# Shaping a nanobody against an iron transporter's ATP-binding protein

The target is an iron complex transport system ATP-binding protein from Pseudomonadota.

Target sequence: MSITGIELSTENLALAPDGHRLVDCLNWQVKRGEFWCILGQNGVGKSSLLYALGGLLPLESGRVLLDGVPLAEWPAQELALKHGLMPQQQVDHCSCKVLATVLSGRFPDPDVIGSGNSVNHAVAHAALASVGLTHKADMDVSTLSAGERQRVALATLLVQDPALMLLDEPVAHQDASQQLAMMRFIRELASKHTVISACHDIDLAARFATHVLVLAEGRHWLGTADDVLTVDILQQAFDCRFELKVSGSARSFIPY

Starting nanobody (VHH): AVQLQASGGGFVQPGGSLRLSCAASGFGGIGLIMGWFRQAPGKEREFVSSIGGYFGDTNYADSVKGRFTISRDNSKNTVYLQMNSLRAEDTATYYCAKTFLGPNATLETYWGQGTQVTVSS

Co-folded model of the target and the binder:
Amino acid sequence: MSITGIELSTENLALAPDGHRLVDCLNWQVKRGEFWCILGQNGVGKSSLLYALGGLLPLESGRVLLDGVPLAEWPAQELALKHGLMPQQQVDHCSCKVLATVLSGRFPDPDVIGSGNSVNHAVAHAALASVGLTHKADMDVSTLSAGERQRVALATLLVQDPALMLLDEPVAHQDASQQLAMMRFIRELASKHTVISACHDIDLAARFATHVLVLAEGRHWLGTADDVLTVDILQQAFDCRFELKVSGSARSFIPY
Amino acid sequence: AVQLQASGGGFVQPGGSLRLSCAASGFGGIGLIMGWFRQAPGKEREFVSSIGGYFGDTNYADSVKGRFTISRDNSKNTVYLQMNSLRAEDTATYYCAKTFLGPNATLETYWGQGTQVTVSS
């Protein structure tokens, strides 16, 4: 039976990538169907934590577990199929078509190596359509805007179809209407995947995330978005004052 | 189970207009695209138009560009096809479809029952 998503946990996780401790003693449980946003000031360790959860950054201490199995105990090929990362910035080292980039999401799966090209192309085109890039499959990725490159990365991740999706600032380069479209899509992805996103926008997290992890220097808060996103916690984490405005069911945290 | 309910077909004279609607319900995975296909008697089913995800990106067959407009409502589970300047060659059964990303990143497409559009003087 195919299991949708994966449980992720940390046990006494600490990160100090350059000798500066960014995360300390993190004990965290992420369940299937949850959409977590990591919030905090720039430089507090949001991206470092995402990369550590993906096994791409060494831990200072503690453990990361997927379905109760420490990352270090996963065979490398199986781990590569279990998670995928959408980095904040897309770096292109060669002239590649958008379609070819999206198709690369299939390459880690050994069952796909022998598959017919028409099936993989259909999946890649459908993924591009879902992220608003229907007409750009034949373009060179280098000609795309930063926001379009982000959406190519998301389409690539969709084609990979990992149990765990790690998204680094997925709305950072999108305009306001595209930010809403992206967050709605990511919320739908959590129905099938375990989704953890680093995010700067507190109001988008309050609106779309089920849970949040708020990072500050030397401390963190985690839980449901409703419980954790309070004026008191945000003032401590962002070192500024906030005013809460409520309009209907929507909450806005306005710094002042 | 995924269910697609298409409606809005009928008889119209050349140059006229119709608006088709398709409501989708049920879960089939991650919804990627909704769209319209048509099949005239004795011909293969052909693509007409599609609209992607929450970004609203649209695609049209060359034969309908400028005459047909696809859109979706606030729920994102219903799509419409506004058909203007209809021609005899647009006569067909129109099927709505929704394509999901299923297990192992495979595409699964679900089809509605279809609605008849007849363009004749």
């Amino acid at each position: 039976m195919s299991i949708t998503g994966i449980e992720l946990s940390t046990e006494n996780l600490a990160l100090a990538p350059d000798g500066h401790r960014l995360v300390d003693c993190l004990n965290w449980q992420v369940k299937r169907g949850e959409f977590w946003c990591i919030l905090g000031q720039n430089g507090v360790g949001k991206s470092s934590l995402l990369y550590a959860l993906g096994g791409l950054l060494p831990l200072e201490s503690g453990r990361v577990l997927l379905d109760g199995v420490p990352l270090a105990e996963w065979p490398a090929q199986e781990l590569a199929l279990k998670h995928g990362l959408m980095p904040q910035q897309q770096v292109d080292h060669c002239s590649c078509k958008v379609l070819a980039t999206v198709l690369s999401g299939r390459f880690p799966d050994p069952d796909v190596i022998g598959s017919g090209n028409s099936v993989n192309h259909a999946v890649a085109h459908a993924a591009l359509a879902s992220v608003g890039l229907t007409h750009k499959a034949d373009m060179d990725v280098s000609t795309l805007s930063a926001g379009e490159r982000q959406r190519v990365a998301l389409a690539t991740l969709l084609v990979q179809d990992p149990a765990l999706m790690l998204l680094d600032e997925p709305v950072a380069h999108q305009d306001a209407s595209q930010q809403l479209a992206m967050m709605r899509f990511i919320r739908e992805l959590a129905s099938k995947h375990t989704v953890i996103s680093a995010c700067h926008d507190i109001d988008l997290a309050a609106r779309f995330a089920t849970h949040v992890l708020v990072l500050a220097e030397g401390r963190h808060w985690l839980g449901t978005a409703d419980d954790v996103l309070t004026v008191d916690i945000l003032q401590q984490a962002f070192d500024c004052r906030f005013e809460l405005k409520v309009s209907g069911s929507a909450r806005s945290f306005i710094p002042y | 189970a995924v269910q697609l309910q298409a409606s809005g077909g009928g008889f119209v004279q050349p140059g006229g207009s119709l608006r088709l609607s398709c409501a989708a319900s049920g879960f089939g995975g991650i919804g990627l695209i909704m769209g319209w296909f048509r099949q005239a008697p004795g011909k293969e089913r052909e693509f007409v138009s599609s609209i992607g995800g929450y970004f609203g990106d649209t695609n049209y067959a060359d034969s309908v560009k400028g005459r047909f407009t696809i859109s979706r409502d606030n729920s994102k589970n219903t799509v419409y096809l506004q058909m203007n300047s209809l021609r005899a060659e647009d006569t067909a059964t129109y099927y709505c479809a929704k394509t999901f990303l299923g297990p192992n990143a495979t595409l699964e497409t679900y089809w509605g029952q279809g609605t008849q559009v007849t363009v004749s003087s």

The site is mostly helical. It includes a nonpolar patch around target A122, V123, A126 and A129, a loop from G132 to H135, a stretch carrying L158, V159 and D161, and a helical face from Q178 to K192. All three of the nanobody's binding loops, CDR1 to CDR3, reach it. Residues are numbered sequentially along each chain, not by an antibody scheme.

Every structure and outcome here is a computed prediction, not a measurement. Each round tries one swap on the working design, meaning the best design so far.

## 1. What does I33L do in CDR1?

Result: I33L comes out far behind the starting design in the prediction.

Binder I33 rests against target A126 and A129. Leucine only grazes A129 and loses A126. The two side chains are equal in size and similarly nonpolar, so shape is the likely issue: isoleucine branches nearer the backbone, which may suit the shallow surface these alanines make.

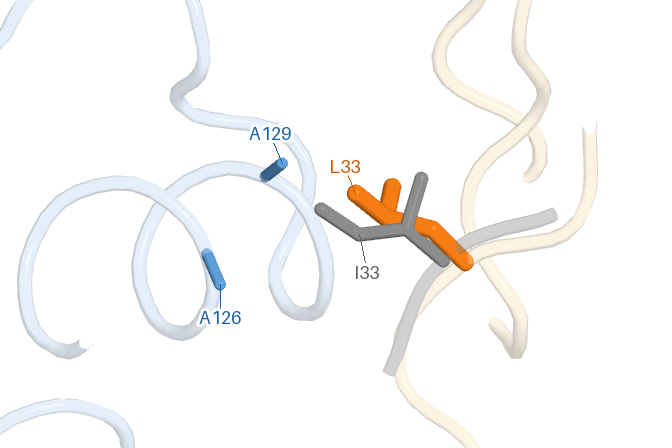
I33L beside target A126 and A129, with the old side chain in gray, the new one in orange and target residues in blue. In every panel, a dashed line is a polar contact in that particular model; the description keeps to bonds found in a majority of the models.

## 2. How does F55Y fare in CDR2?

Result: F55Y is predicted to be strongly deleterious.

Binder F55 nestles among target V131, G132, R151, Q178, A181 and M182. With tyrosine, the model finds no reliable placement. The only addition is a hydroxyl, which plausibly lacks room or a hydrogen-bond partner in these close quarters.

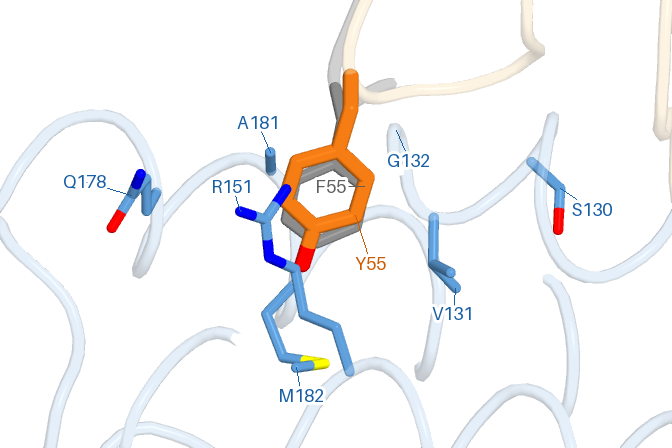
F55Y among target V131, G132, R151, Q178, A181 and M182.

## 3. What happens with G52E?

Result: The G52E variant is expected to be a much weaker binder.

Binder G52, in CDR2, just brushes target A129. Glutamate puts bulk and negative charge where there was no side chain, and the resulting pose is too uncertain to read contacts from. Crowding or a distorted loop could be responsible.

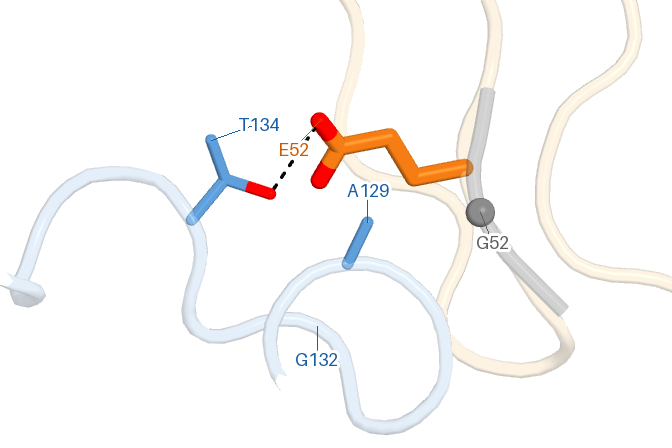
G52E near target A129, G132 and T134.

## 4. What about the opposite charge, G52R?

Result: G52R also scores far below the working design.

Glycine's faint contact with target A129 again gives way to an unresolved pose. Since both charges fare badly, the simpler inference is that binder position 52 needs glycine's small size or backbone freedom.

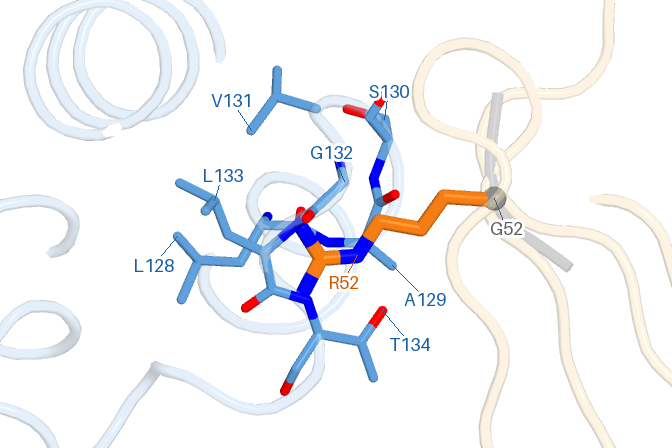
G52R laid onto the earlier design's pose, beside target residues L128 through T134.

## 5. How does L107V play out in CDR3?

Result: In the prediction, L107V falls far behind.

Binder L107 lies across target A122, V123 and A126, while the valine variant has no dependable pose. Valine is still nonpolar but is a carbon shorter, so it may not span this patch. The starting sequence remains the working design.

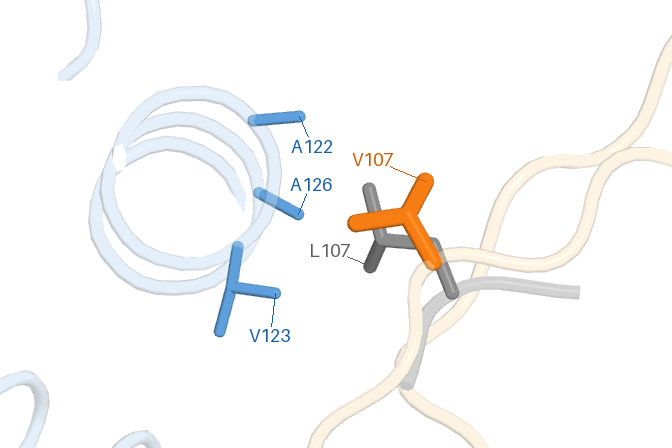
L107V with target A122, V123 and A126.

## 6. What does L101M do in CDR3?

Result: L101M is predicted to be beneficial, and it joins the working design.

Binder L101 leans on target L158, and its backbone hydrogen-bonds to target K192. Methionine keeps L158 and also reaches target V123, though the backbone bond goes. Elsewhere, binder I30 loses its packing against target E188, L189 and K192. A longer, flexible nonpolar chain bridging V123 and L158 seems to outweigh those losses.

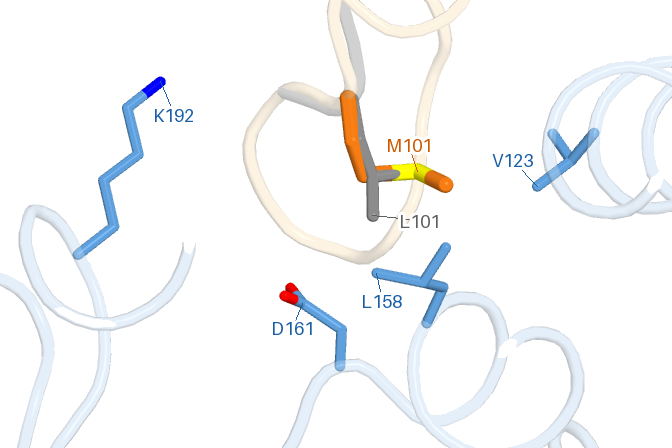
L101M amid target V123, L158, D161 and K192.

## 7. What is the effect of T58H in CDR2?

Result: T58H scores far below the new working design.

Binder T58 hydrogen-bonds to target H135 through its backbone. Histidine could in principle keep that bond, yet the variant cannot be placed with confidence. The contacts do not explain why, though threonine's branched side chain may help hold the local backbone in shape.

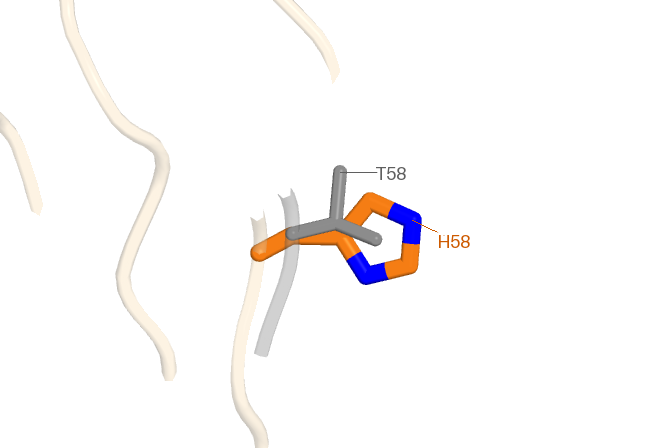
T58H, with no target residue close enough to be drawn.

## 8. How does G52R fare with M101 in place?

Result: Once more, G52R is predicted to be strongly deleterious.

Binder G52 still skims target A129, and arginine still leaves the pose undetermined. The methionine over in CDR3 apparently does nothing to make room in CDR2.

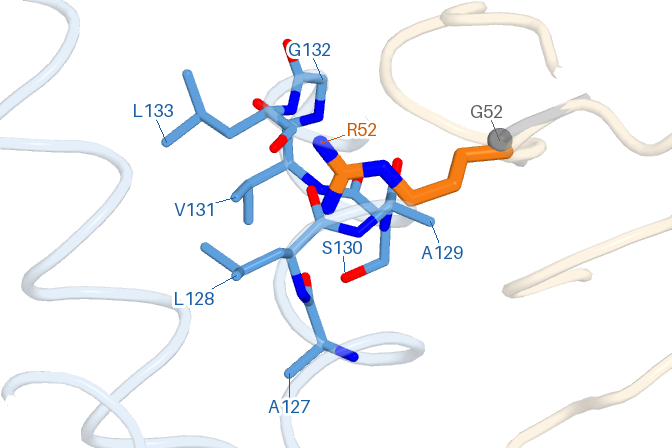
G52R overlaid on the earlier design's pose, alongside target residues A127 through L133.

## 9. What happens with M101D?

Result: M101D is expected to make a much weaker binder.

Aspartate gives up methionine's packing against target V123 and L158. It instead touches target L189 and hydrogen-bonds to H193, but sits near the negative charge of target D161. Other contacts vanish too: binder F55 with target Q178, binder L107 with target A122, and the backbone bond from binder N104 to target R106. Lost nonpolar packing and charge repulsion probably both contribute.

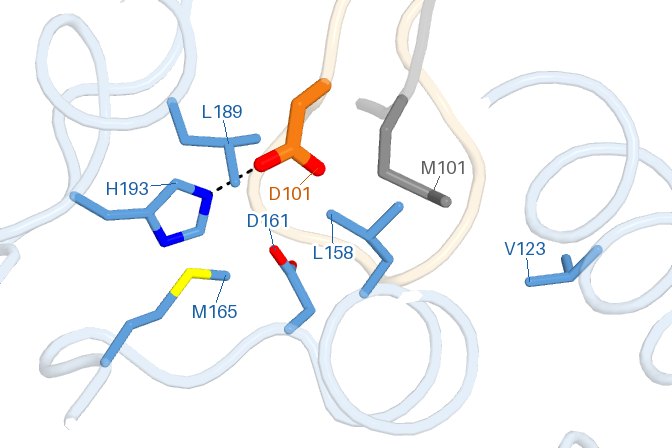
M101D with target V123, L158, D161, L189 and H193.

## 10. What about G102M, next door?

Result: G102M comes out ahead in the prediction and is carried forward with M101.

Glycine and methionine alike make only glancing contact with target D161, so local contacts do not explain the gain. The visible change is in CDR1, where binder I30 picks up packing against target F185, E188 and L189. The swap may act indirectly, by adjusting how the nanobody sits.

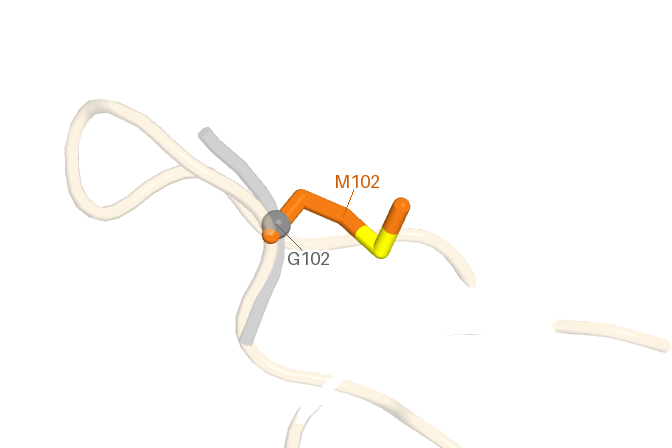
G102M, with no target residue near enough to show.

## 11. How does T106R play out in CDR3?

Result: T106R is predicted to be about neutral, and the working design keeps threonine.

Binder T106 only grazes target V123, and the arginine finds no lasting contact. Binder A105 also loses its packing against target V159, at little apparent cost. The side chain at binder position 106 seems to contribute little to the interface.

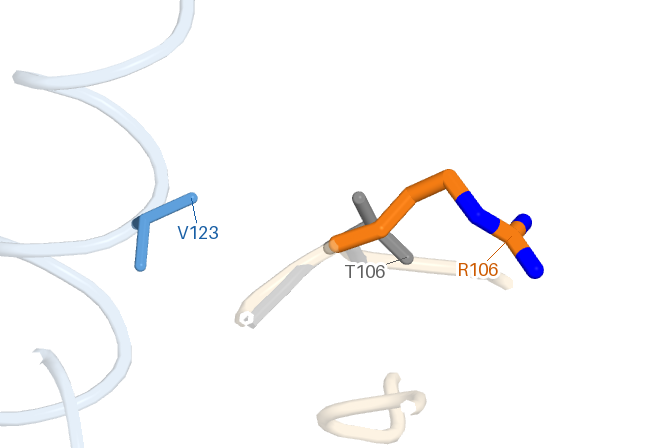
Binder T106R beside target V123.

## 12. What does A105D do in CDR3?

Result: A105D lands far behind the working design in the prediction.

Binder A105 tucks against target R106 and V159, and its backbone hydrogen-bonds to target R106 and D161. Aspartate might look like a partner for that arginine, but it merely packs there, loses the other interactions and brings its charge close to the acidic D161. Binder N104 also loses its backbone bond to target R106, and binder F55 its contact with target G132. As at position 101, repulsion from D161 is a likely factor.

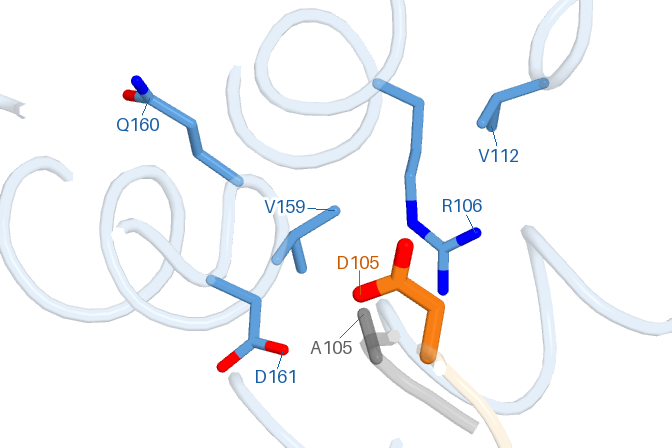
A105D near target R106, V159, Q160 and D161.

## 13. What is the effect of G53I in CDR2?

Result: The G53I variant is expected to be a stronger binder and becomes the working design, retaining M101 and M102.

Binder G53 lightly touches target A129 and S130, whereas isoleucine has no consistent target contact. Binder I30 loses target F185, binder Y54 loses target A181, and the backbone of binder G31 no longer bonds to target E188. These contacts cannot account for the improvement. One possibility is that replacing a flexible glycine steadies the loop.

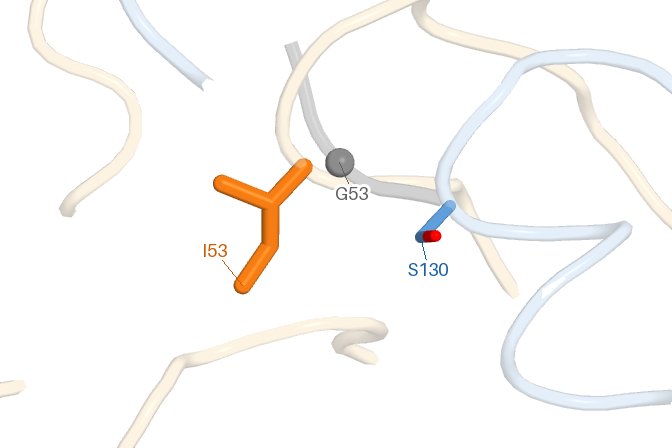
G53I beside target S130.

## 14. How does L107V fare in this updated design?

Result: L107V scores below the working design, so leucine stays.

This time there is a pose to inspect: valine keeps target A122 and V123 but misses A126. Binder I33 also loses A126, and binder F55 loses target G132 and Q178. In exchange, binder D57 gains a salt bridge with target R151, while binder Y54 and A105 meet target R184 and D161, respectively. These gains do not compensate, which supports the idea that leucine's reach matters.

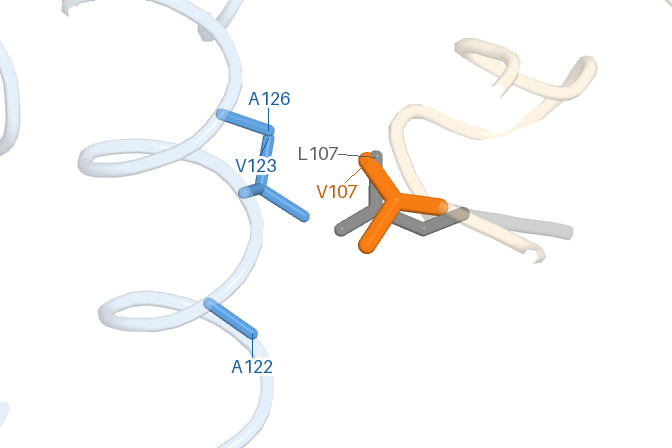
L107V against target A122, V123 and A126.

## 15. What happens with D57N in CDR2?

Result: D57N is predicted to be deleterious and is not kept.

Binder D57 rests on target G132 and hydrogen-bonds to the backbone of L133 and T134, as well as to the T134 side chain. Asparagine keeps G132 but bonds to the backbone of target A129 instead. Binder T58 loses its bond to target H135, and binder F55 and N59 lose target G132 and T134, respectively, although binder Y54 gains target R184.

Both of aspartate's side-chain oxygens accept hydrogen bonds. Asparagine replaces one with a donor, which probably matches this loop less well.

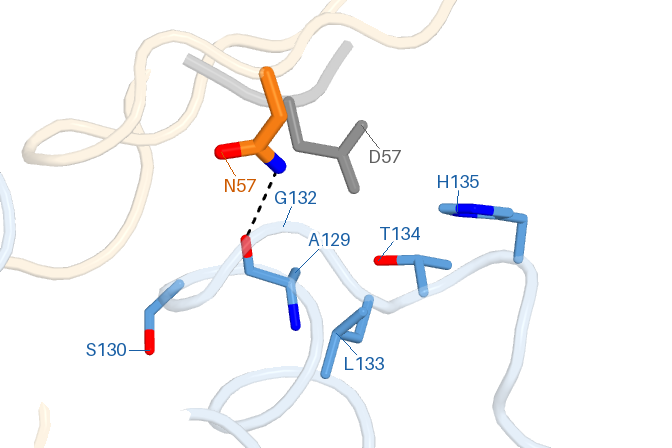
D57N with target A129, G132, L133, T134 and H135.

## The resulting design

The best design comes from round 13 and carries G53I, L101M and G102M. It comes out far ahead of the start in the prediction, and its interface is modeled with confidence.

Final sequence: AVQLQASGGGFVQPGGSLRLSCAASGFGGIGLIMGWFRQAPGKEREFVSSIGIYFGDTNYADSVKGRFTISRDNSKNTVYLQMNSLRAEDTATYYCAKTFMMPNATLETYWGQGTQVTVSS

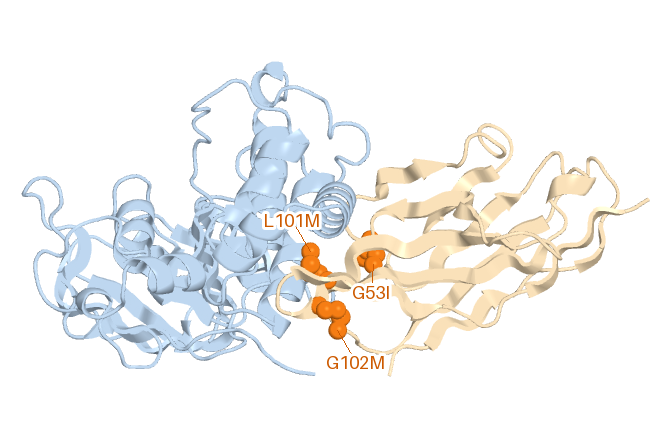
The whole final complex, with the target in pale blue, the binder in pale orange and the side chains changed by G53I, L101M and G102M as orange spheres.

## What this target wants from a binder

The predictions favor nonpolar side chains of particular shapes: isoleucine at binder position 33 against target A126 and A129, phenylalanine at 55 between target V131 and M182, methionine at 101 bridging target V123 and L158, and leucine at 107 across target A122, V123 and A126. Binder I30, L32 and Y54 add packing, though no swap tests them.

For polar contacts, they favor aspartate at binder position 57, facing target L133 and T134. They also favor keeping binder T58 and A105, whose backbones bond to target H135 and D161. Binder I53 and M102 are preferred over glycine, apparently for indirect reasons, while binder position 106 takes threonine or arginine about equally well.

The predictions argue against large charged residues in place of binder G52, and against aspartate at 101 or 105, near target D161. They also give reason to distrust swaps that look conservative: I33L, F55Y, D57N and L107V are all expected to weaken binding.